# Designing a nanobody against a bacterial transposase

A leucine on a strand of this bacterial transposase offers a hydrophobic resting place for the nanobody's CDR3 loop. Other nonpolar side chains extend the patch, and acidic residues lie in the surrounding loops.

Target sequence: MDFEIISDITNIEIIAIGTGIRNRERLQKQYGKGKWRKLKGIAQVQLPNGIVRLAEVHWYEAHGIGKKEFKLKLPFLD

Starting nanobody: QWQLVESGGGLVQAGGSLRLSCTASGFTVSSVPMGWYRQTAGNEREWVAFIYVRGRTRYADSVEGRFTISRDNAKNTVYLQMNSLKPEDTAVYYCAAFDVNFARPTTRTYWGQGTPVTVSS

Predicted starting complex, target first:
Amino acid sequence: MDFEIISDITNIEIIAIGTGIRNRERLQKQYGKGKWRKLKGIAQVQLPNGIVRLAEVHWYEAHGIGKKEFKLKLPFLD
Amino acid sequence: QWQLVESGGGLVQAGGSLRLSCTASGFTVSSVPMGWYRQTAGNEREWVAFIYVRGRTRYADSVEGRFTISRDNAKNTVYLQMNSLKPEDTAVYYCAAFDVNFARPTTRTYWGQGTPVTVSS
Repeated sequence: MDFEIISDITNIEIIAIGTGIRNRERLQKQYGKGKWRKLKGIAQVQLPNGIVRLAEVHWYEAHGIGKKEFKLKLPFLD
Repeated sequence: QWQLVESGGGLVQAGGSLRLSCTASGFTVSSVPMGWYRQTAGNEREWVAFIYVRGRTRYADSVEGRFTISRDNAKNTVYLQMNSLKPEDTAVYYCAAFDVNFARPTTRTYWGQGTPVTVSS
């Protein structure tokens, strides 16, 4: 589903680190070496038709590289 | 109580410009995402532009490059600068603010009364 995160992300939790990340080698090749983490949080998202919903999102992150590969997780929270 | 009041609409010739204002009360315009929508008779409101809490902006394809959303925190006001106006831009323009409760997850949208814009050929 196409979406944009339009708020700060809250309720942030780490859900996997290091070797617990199945895609770690690909992330390092594609974005750079680092301490990769998989995280989740809650944010307002904008859908393609301009509708604003509250959703859980997942992403990968490493210090000095930033947040990559956001995924929207269903169901919506609102 | 959250309130939004739009102003600045009117009649303008094609190719012209207008600046819409949306003054907020009861909250700070930088505390929530805000946007502009527009509506023609018999149709649903169409998204036009957003400004995020941290200031990033986004636009509908139909207005990108012509419209600019901005805000003035001191005046607690969000603007829509509309340049190169076309007859197709004729609509009632609404300001929106999106409140959220993360603990009891809800999203509530607050709307202004609307400000009409007519673009003549």

Numbering runs sequentially along each chain, not by an antibody scheme. The binder's V100, F102 and P105 gather on that leucine, target L54, while its F50 and F98 cover target V52. In CDR2, R54 pairs with target D8, and R56 and R58 with target E4. All structures and binding effects here are computed; none is measured.

## Variant 1

The binder takes D to E at position 99 and P to R at position 105, both in CDR3. Predicted affinity rises sharply. Residue 99 still only grazes target Q44, whereas R105 keeps proline's contacts with target L54 and L77 and adds I42. Its longer chain may cover the patch better, although neither edit is isolated. Both enter the running best.

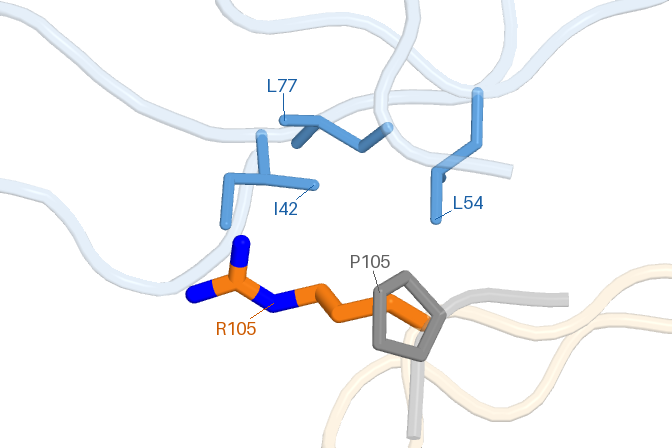
P to R at position 105, with the old side chain gray, the new one orange, and target I42, L54 and L77 blue. Here and below, any dashes link polar atoms that lie close in one sampled model; the text goes by what most predictions agree on, which may be fewer bonds.

## Variant 2

With Y to W at position 52 and F to Y at position 102, predicted affinity falls. W52, in CDR2, gains a hydrogen bond to the target's I6 backbone. Y102 bonds to target S7 but loses A43. New hydrogen bonds need not help, perhaps because polar groups must shed water to form them.

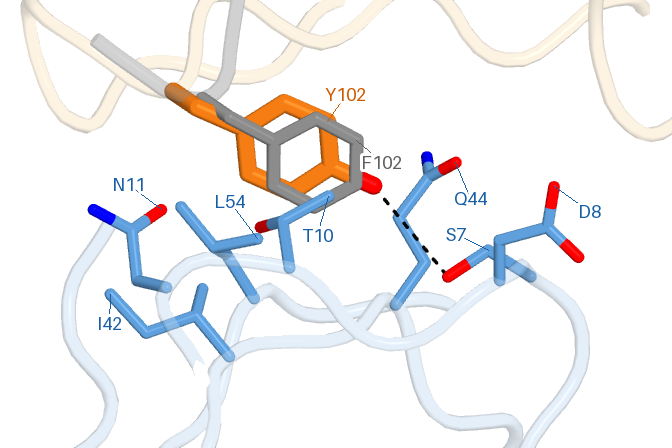
F to Y at position 102, among target S7, T10, I42 and L54.

## Variant 3

The edits are R to S at position 58 and F to V at position 98. The modelled interaction gets much weaker, and no reliable pose emerges. In the running best, R58 lies against target E4 and hydrogen-bonds to Q46, while F98 covers target V52 and makes a backbone hydrogen bond with Q44. Shorter side chains may leave gaps.

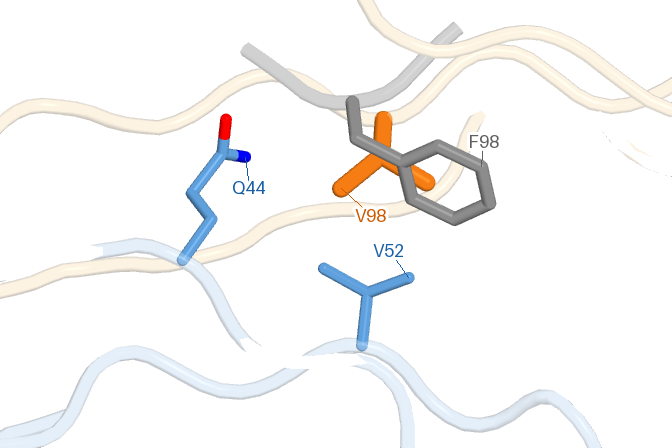
F to V at position 98, beside target Q44 and V52.

## Variant 4

Combining R to H at position 58 with R to F at position 105 decreases predicted affinity. F105 meets the same hydrophobic residues as arginine, but H58 scarcely reaches target E4 and Q46. This suggests, without proving, that the cost lies at position 58.

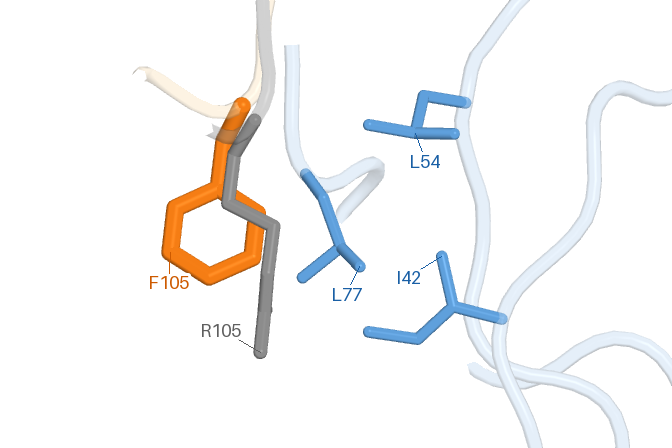
R to F at position 105, with target I42, L54 and L77.

## Variant 5

This variant, P to Q at position 33 and R to F at position 56, is predicted to bind far more weakly. Its placement is uncertain. P33, in CDR1, rests on target I6 and Q44, where polar glutamine may fit poorly, and phenylalanine cannot reproduce R56's salt bridge to target E4.

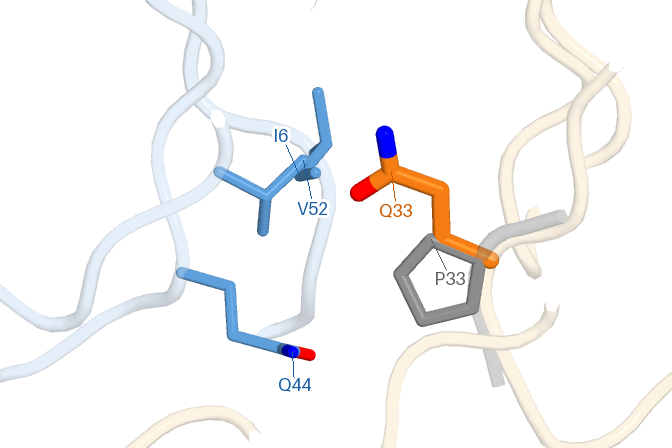
P to Q at position 33, laid onto the earlier pose near target I6, Q44 and V52.

## Variant 6

Y to W at position 52 and R to W at position 56 leave predicted affinity about level. W52 keeps target I6 and adds S7, W56 gives up the salt bridge to target E4, and binder V100 loses target L54. Gains and losses may cancel, or that bridge may matter little. Neither edit is kept.

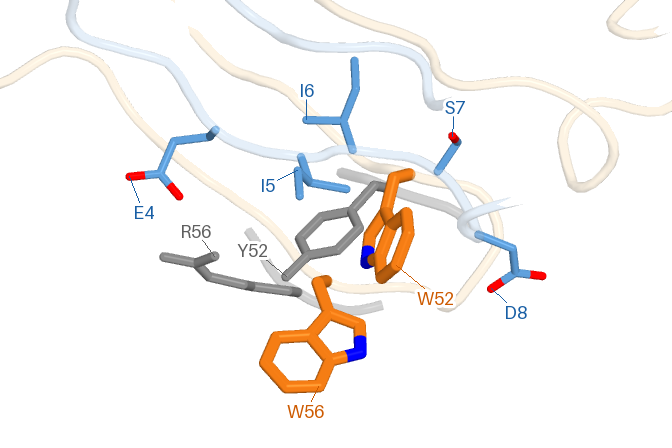
Y to W at position 52 and R to W at position 56, near target E4, I6 and S7.

## Variant 7

For V to M at position 53 and F to R at position 98, the predicted effect is strongly negative. Binder V53 only brushes target I6, but F98 sits against target V52. A charge on that nonpolar surface is a plausible cause, though there is no dependable pose to inspect.

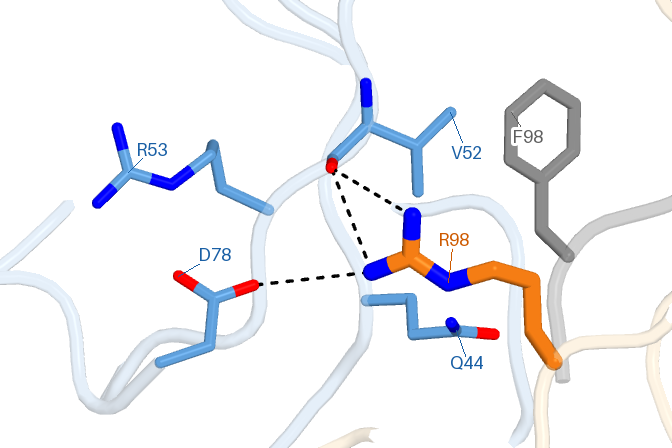
F to R at position 98, with target Q44, V52 and D78.

## Variant 8

R to H at position 58 now accompanies T to V at position 106. Predicted affinity falls steeply, leaving the docking unresolved. Histidine may again fall short of target E4 and Q46. Binder T106 hardly meets target L54, so the contacts do not explain the size of the drop.

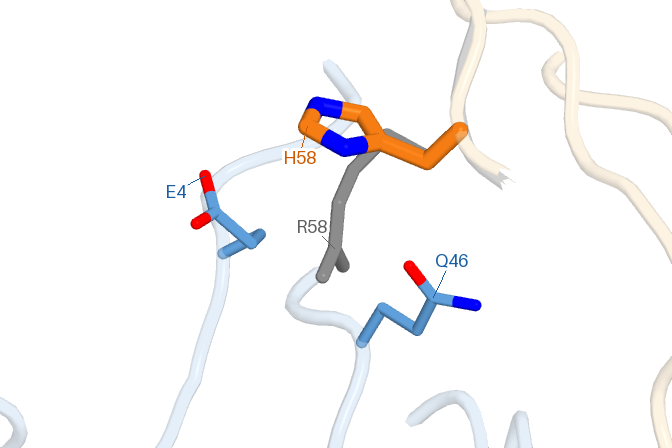
R to H at position 58, superimposed on the earlier pose beside target E4 and Q46.

## Variant 9

After E to Q at position 99 and V to Y at position 100, the modelled interaction gets far weaker. Binder E99 has little contact to lose, while V100 nestles against target Q44 and L54. Tyrosine may be too bulky there, but the new geometry is unclear.

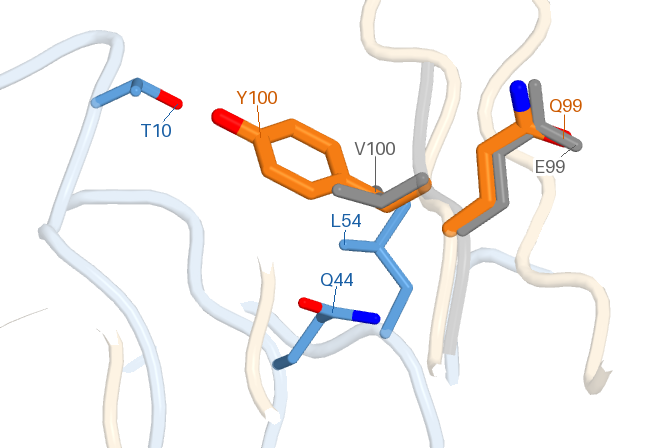
V to Y at position 100 and E to Q at position 99, near target T10, Q44 and L54.

## Variant 10

CDR2 receives Y to S at position 52 and R to K at position 54. Predicted affinity decreases. S52 still touches target I6, K54 still pairs with target D8, and binder V53 gains a backbone hydrogen bond to I6. These contacts leave the decline unexplained, although serine offers less packing surface than a ring.

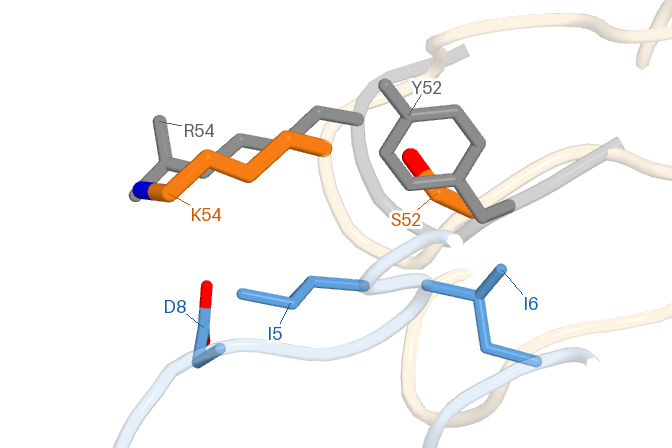
Y to S at position 52 and R to K at position 54, with target I6 and D8.

## Variant 11

With R to N at position 56 and F to S at position 98, the nanobody is predicted to bind much more weakly. It cannot be placed reliably. Asparagine lacks the charge that pairs with target E4, and small, polar serine probably covers target V52 poorly.

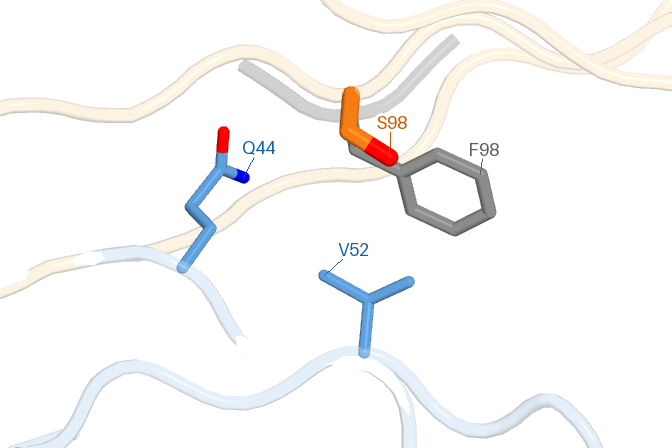
F to S at position 98, beside target Q44 and V52.

## Variant 12

R to L at position 54 and T to N at position 107 have a negative predicted effect. The salt bridge to target D8 disappears. N107, in CDR3, trades threonine's hydrogen bond to target D78 for bonds to Q44 and the V52 backbone, and binder V100 slips off target L54. The new bonds apparently do not repay these losses.

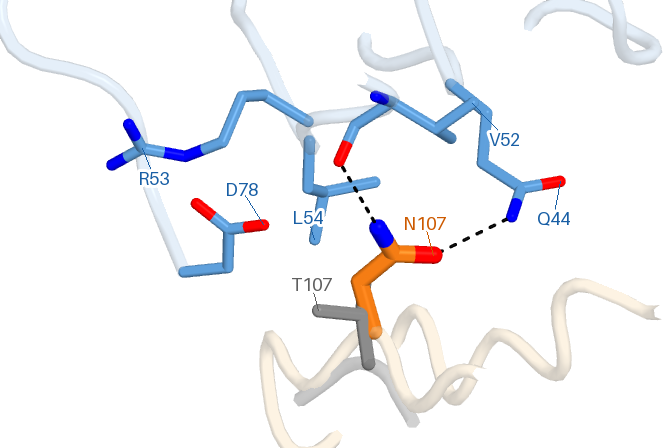
T to N at position 107, among target Q44, V52 and D78.

## Variant 13

Here the edits are F to Y at position 50 and V to E at position 100. Predicted affinity falls greatly, with no trustworthy pose. Binder F50 spans target I6, Q46 and V52, and V100 meets target L54. Burying either a hydroxyl or a carboxylate on this largely nonpolar surface could be costly.

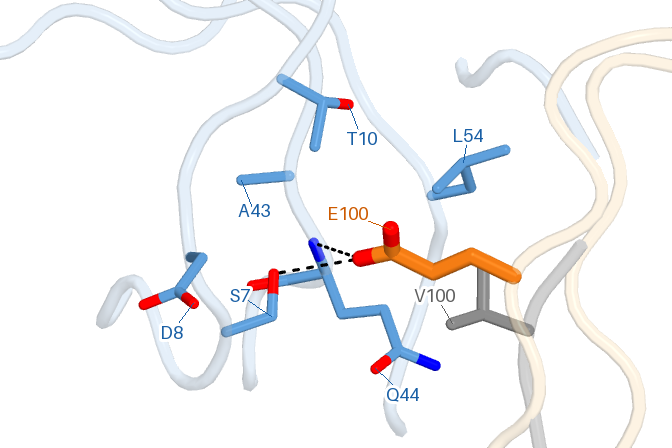
V to E at position 100, near target T10, Q44 and L54.

## Variant 14

R to E at position 54 and F to R at position 98 make the modelled interaction much weaker. The arrangement is uncertain, but glutamate could repel target D8, formerly a salt-bridge partner, and arginine again replaces the ring over target V52.

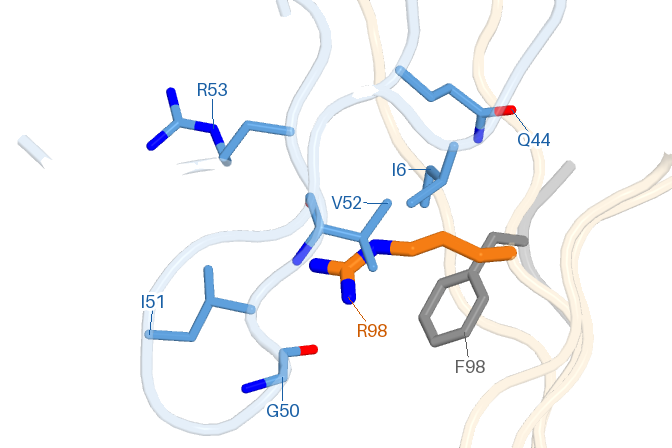
F to R at position 98, overlaid on the earlier pose with target Q44, G50 and V52.

## Variant 15

On changing V to L at position 100 and T to D at position 107, predicted affinity decreases sharply. No convincing complex results. Leucine may crowd the space valine fills by target Q44 and L54, while aspartate would put a negative charge near target D78, threonine's hydrogen-bond partner.

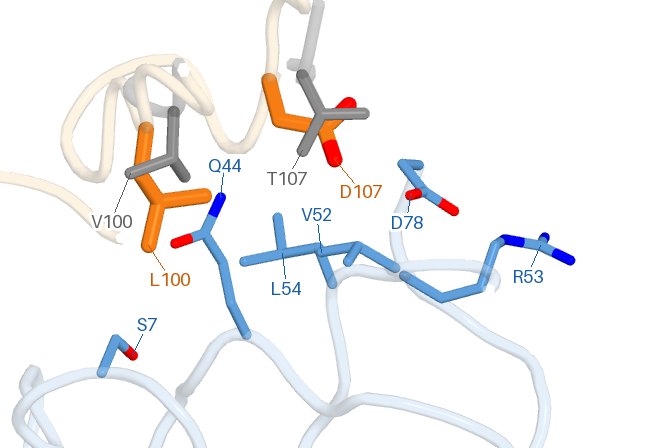
T to D at position 107 and V to L at position 100, with target Q44, L54 and D78.

## Variant 16

A nanobody with R to N at position 58 and T to F at position 107 is predicted to bind far more weakly. Its orientation is unsettled. Asparagine may be too short for target E4 and Q46, and phenylalanine has no hydroxyl to offer target D78.

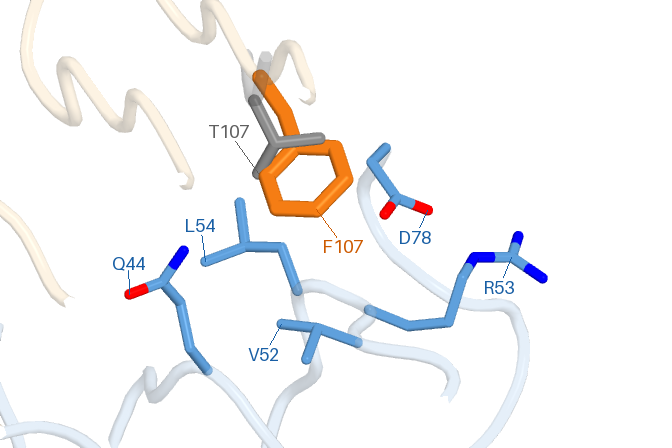
T to F at position 107, near target V52, L54 and D78.

## Variant 17

R to G at position 54 joins R to G at position 105, and the predicted effect is strongly negative. Gone are the side chains that pair with target D8 and cover I42, L54 and L77. Glycine may also loosen both loops, though no reliable structure shows this.

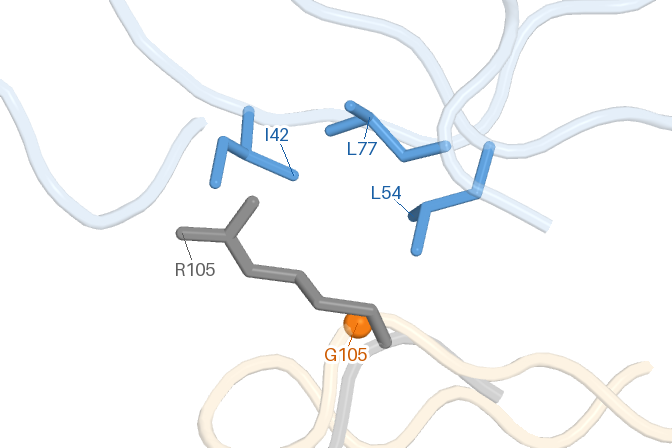
R to G at position 105, beside target I42, L54 and L77.

## Variant 18

With P to V at position 33 and R to Y at position 105, predicted affinity increases. V33 keeps target I6 but loses Q44, and binder F98 loses its backbone hydrogen bond with Q44. Y105 retains target I42, L54 and L77, which may suit a ring better than a charged chain. The contacts alone do not explain the gain, and either edit could supply it. Both are carried forward.

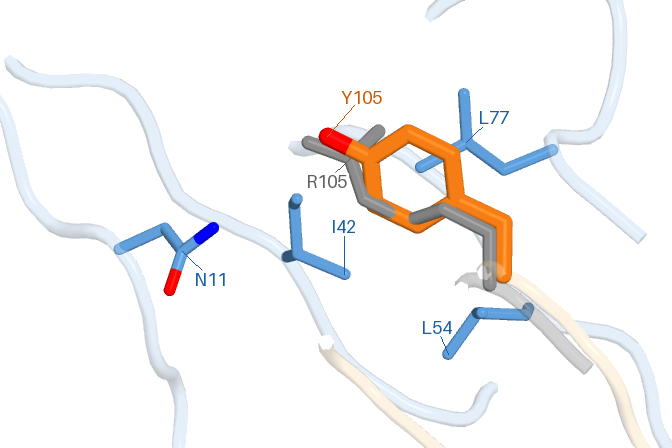
R to Y at position 105, with target N11, I42, L54 and L77.

## What this target wants

The best design is variant 18, predicted to bind far more tightly than the start. It carries P to V at position 33, D to E at position 99 and P to Y at position 105.

Final sequence: QWQLVESGGGLVQAGGSLRLSCTASGFTVSSVVMGWYRQTAGNEREWVAFIYVRGRTRYADSVEGRFTISRDNAKNTVYLQMNSLKPEDTAVYYCAAFEVNFARYTTRTYWGQGTPVTVSS

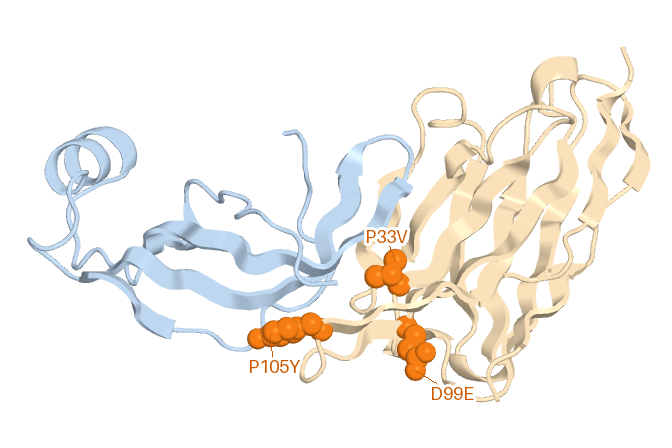
The final complex, with the target pale blue, the binder pale orange, and side chains that differ from the start as orange spheres.

Because the edits come in pairs, preferences at single positions are inferences. The predictions favor broad nonpolar cover of the target's strands: a large side chain such as tyrosine at binder position 105 over I42, L54 and L77, phenylalanines at 50 and 98 on V52, and compact valine at 100 with phenylalanine at 102 around L54. Binder V33 and an aromatic residue at 52 cover target I6, while the unedited framework residues Y37 and W47 meet target G50.

Around this core, the predictions favor arginines at binder positions 54 and 58 facing target D8 and E4, and threonine at 107 bonding to target D78. Binder R56 appears more negotiable. They argue against shrinking or charging position 98, enlarging or charging 100, shortening 58, placing acids opposite the target's acidic loops, and giving up packing for extra hydrogen bonds.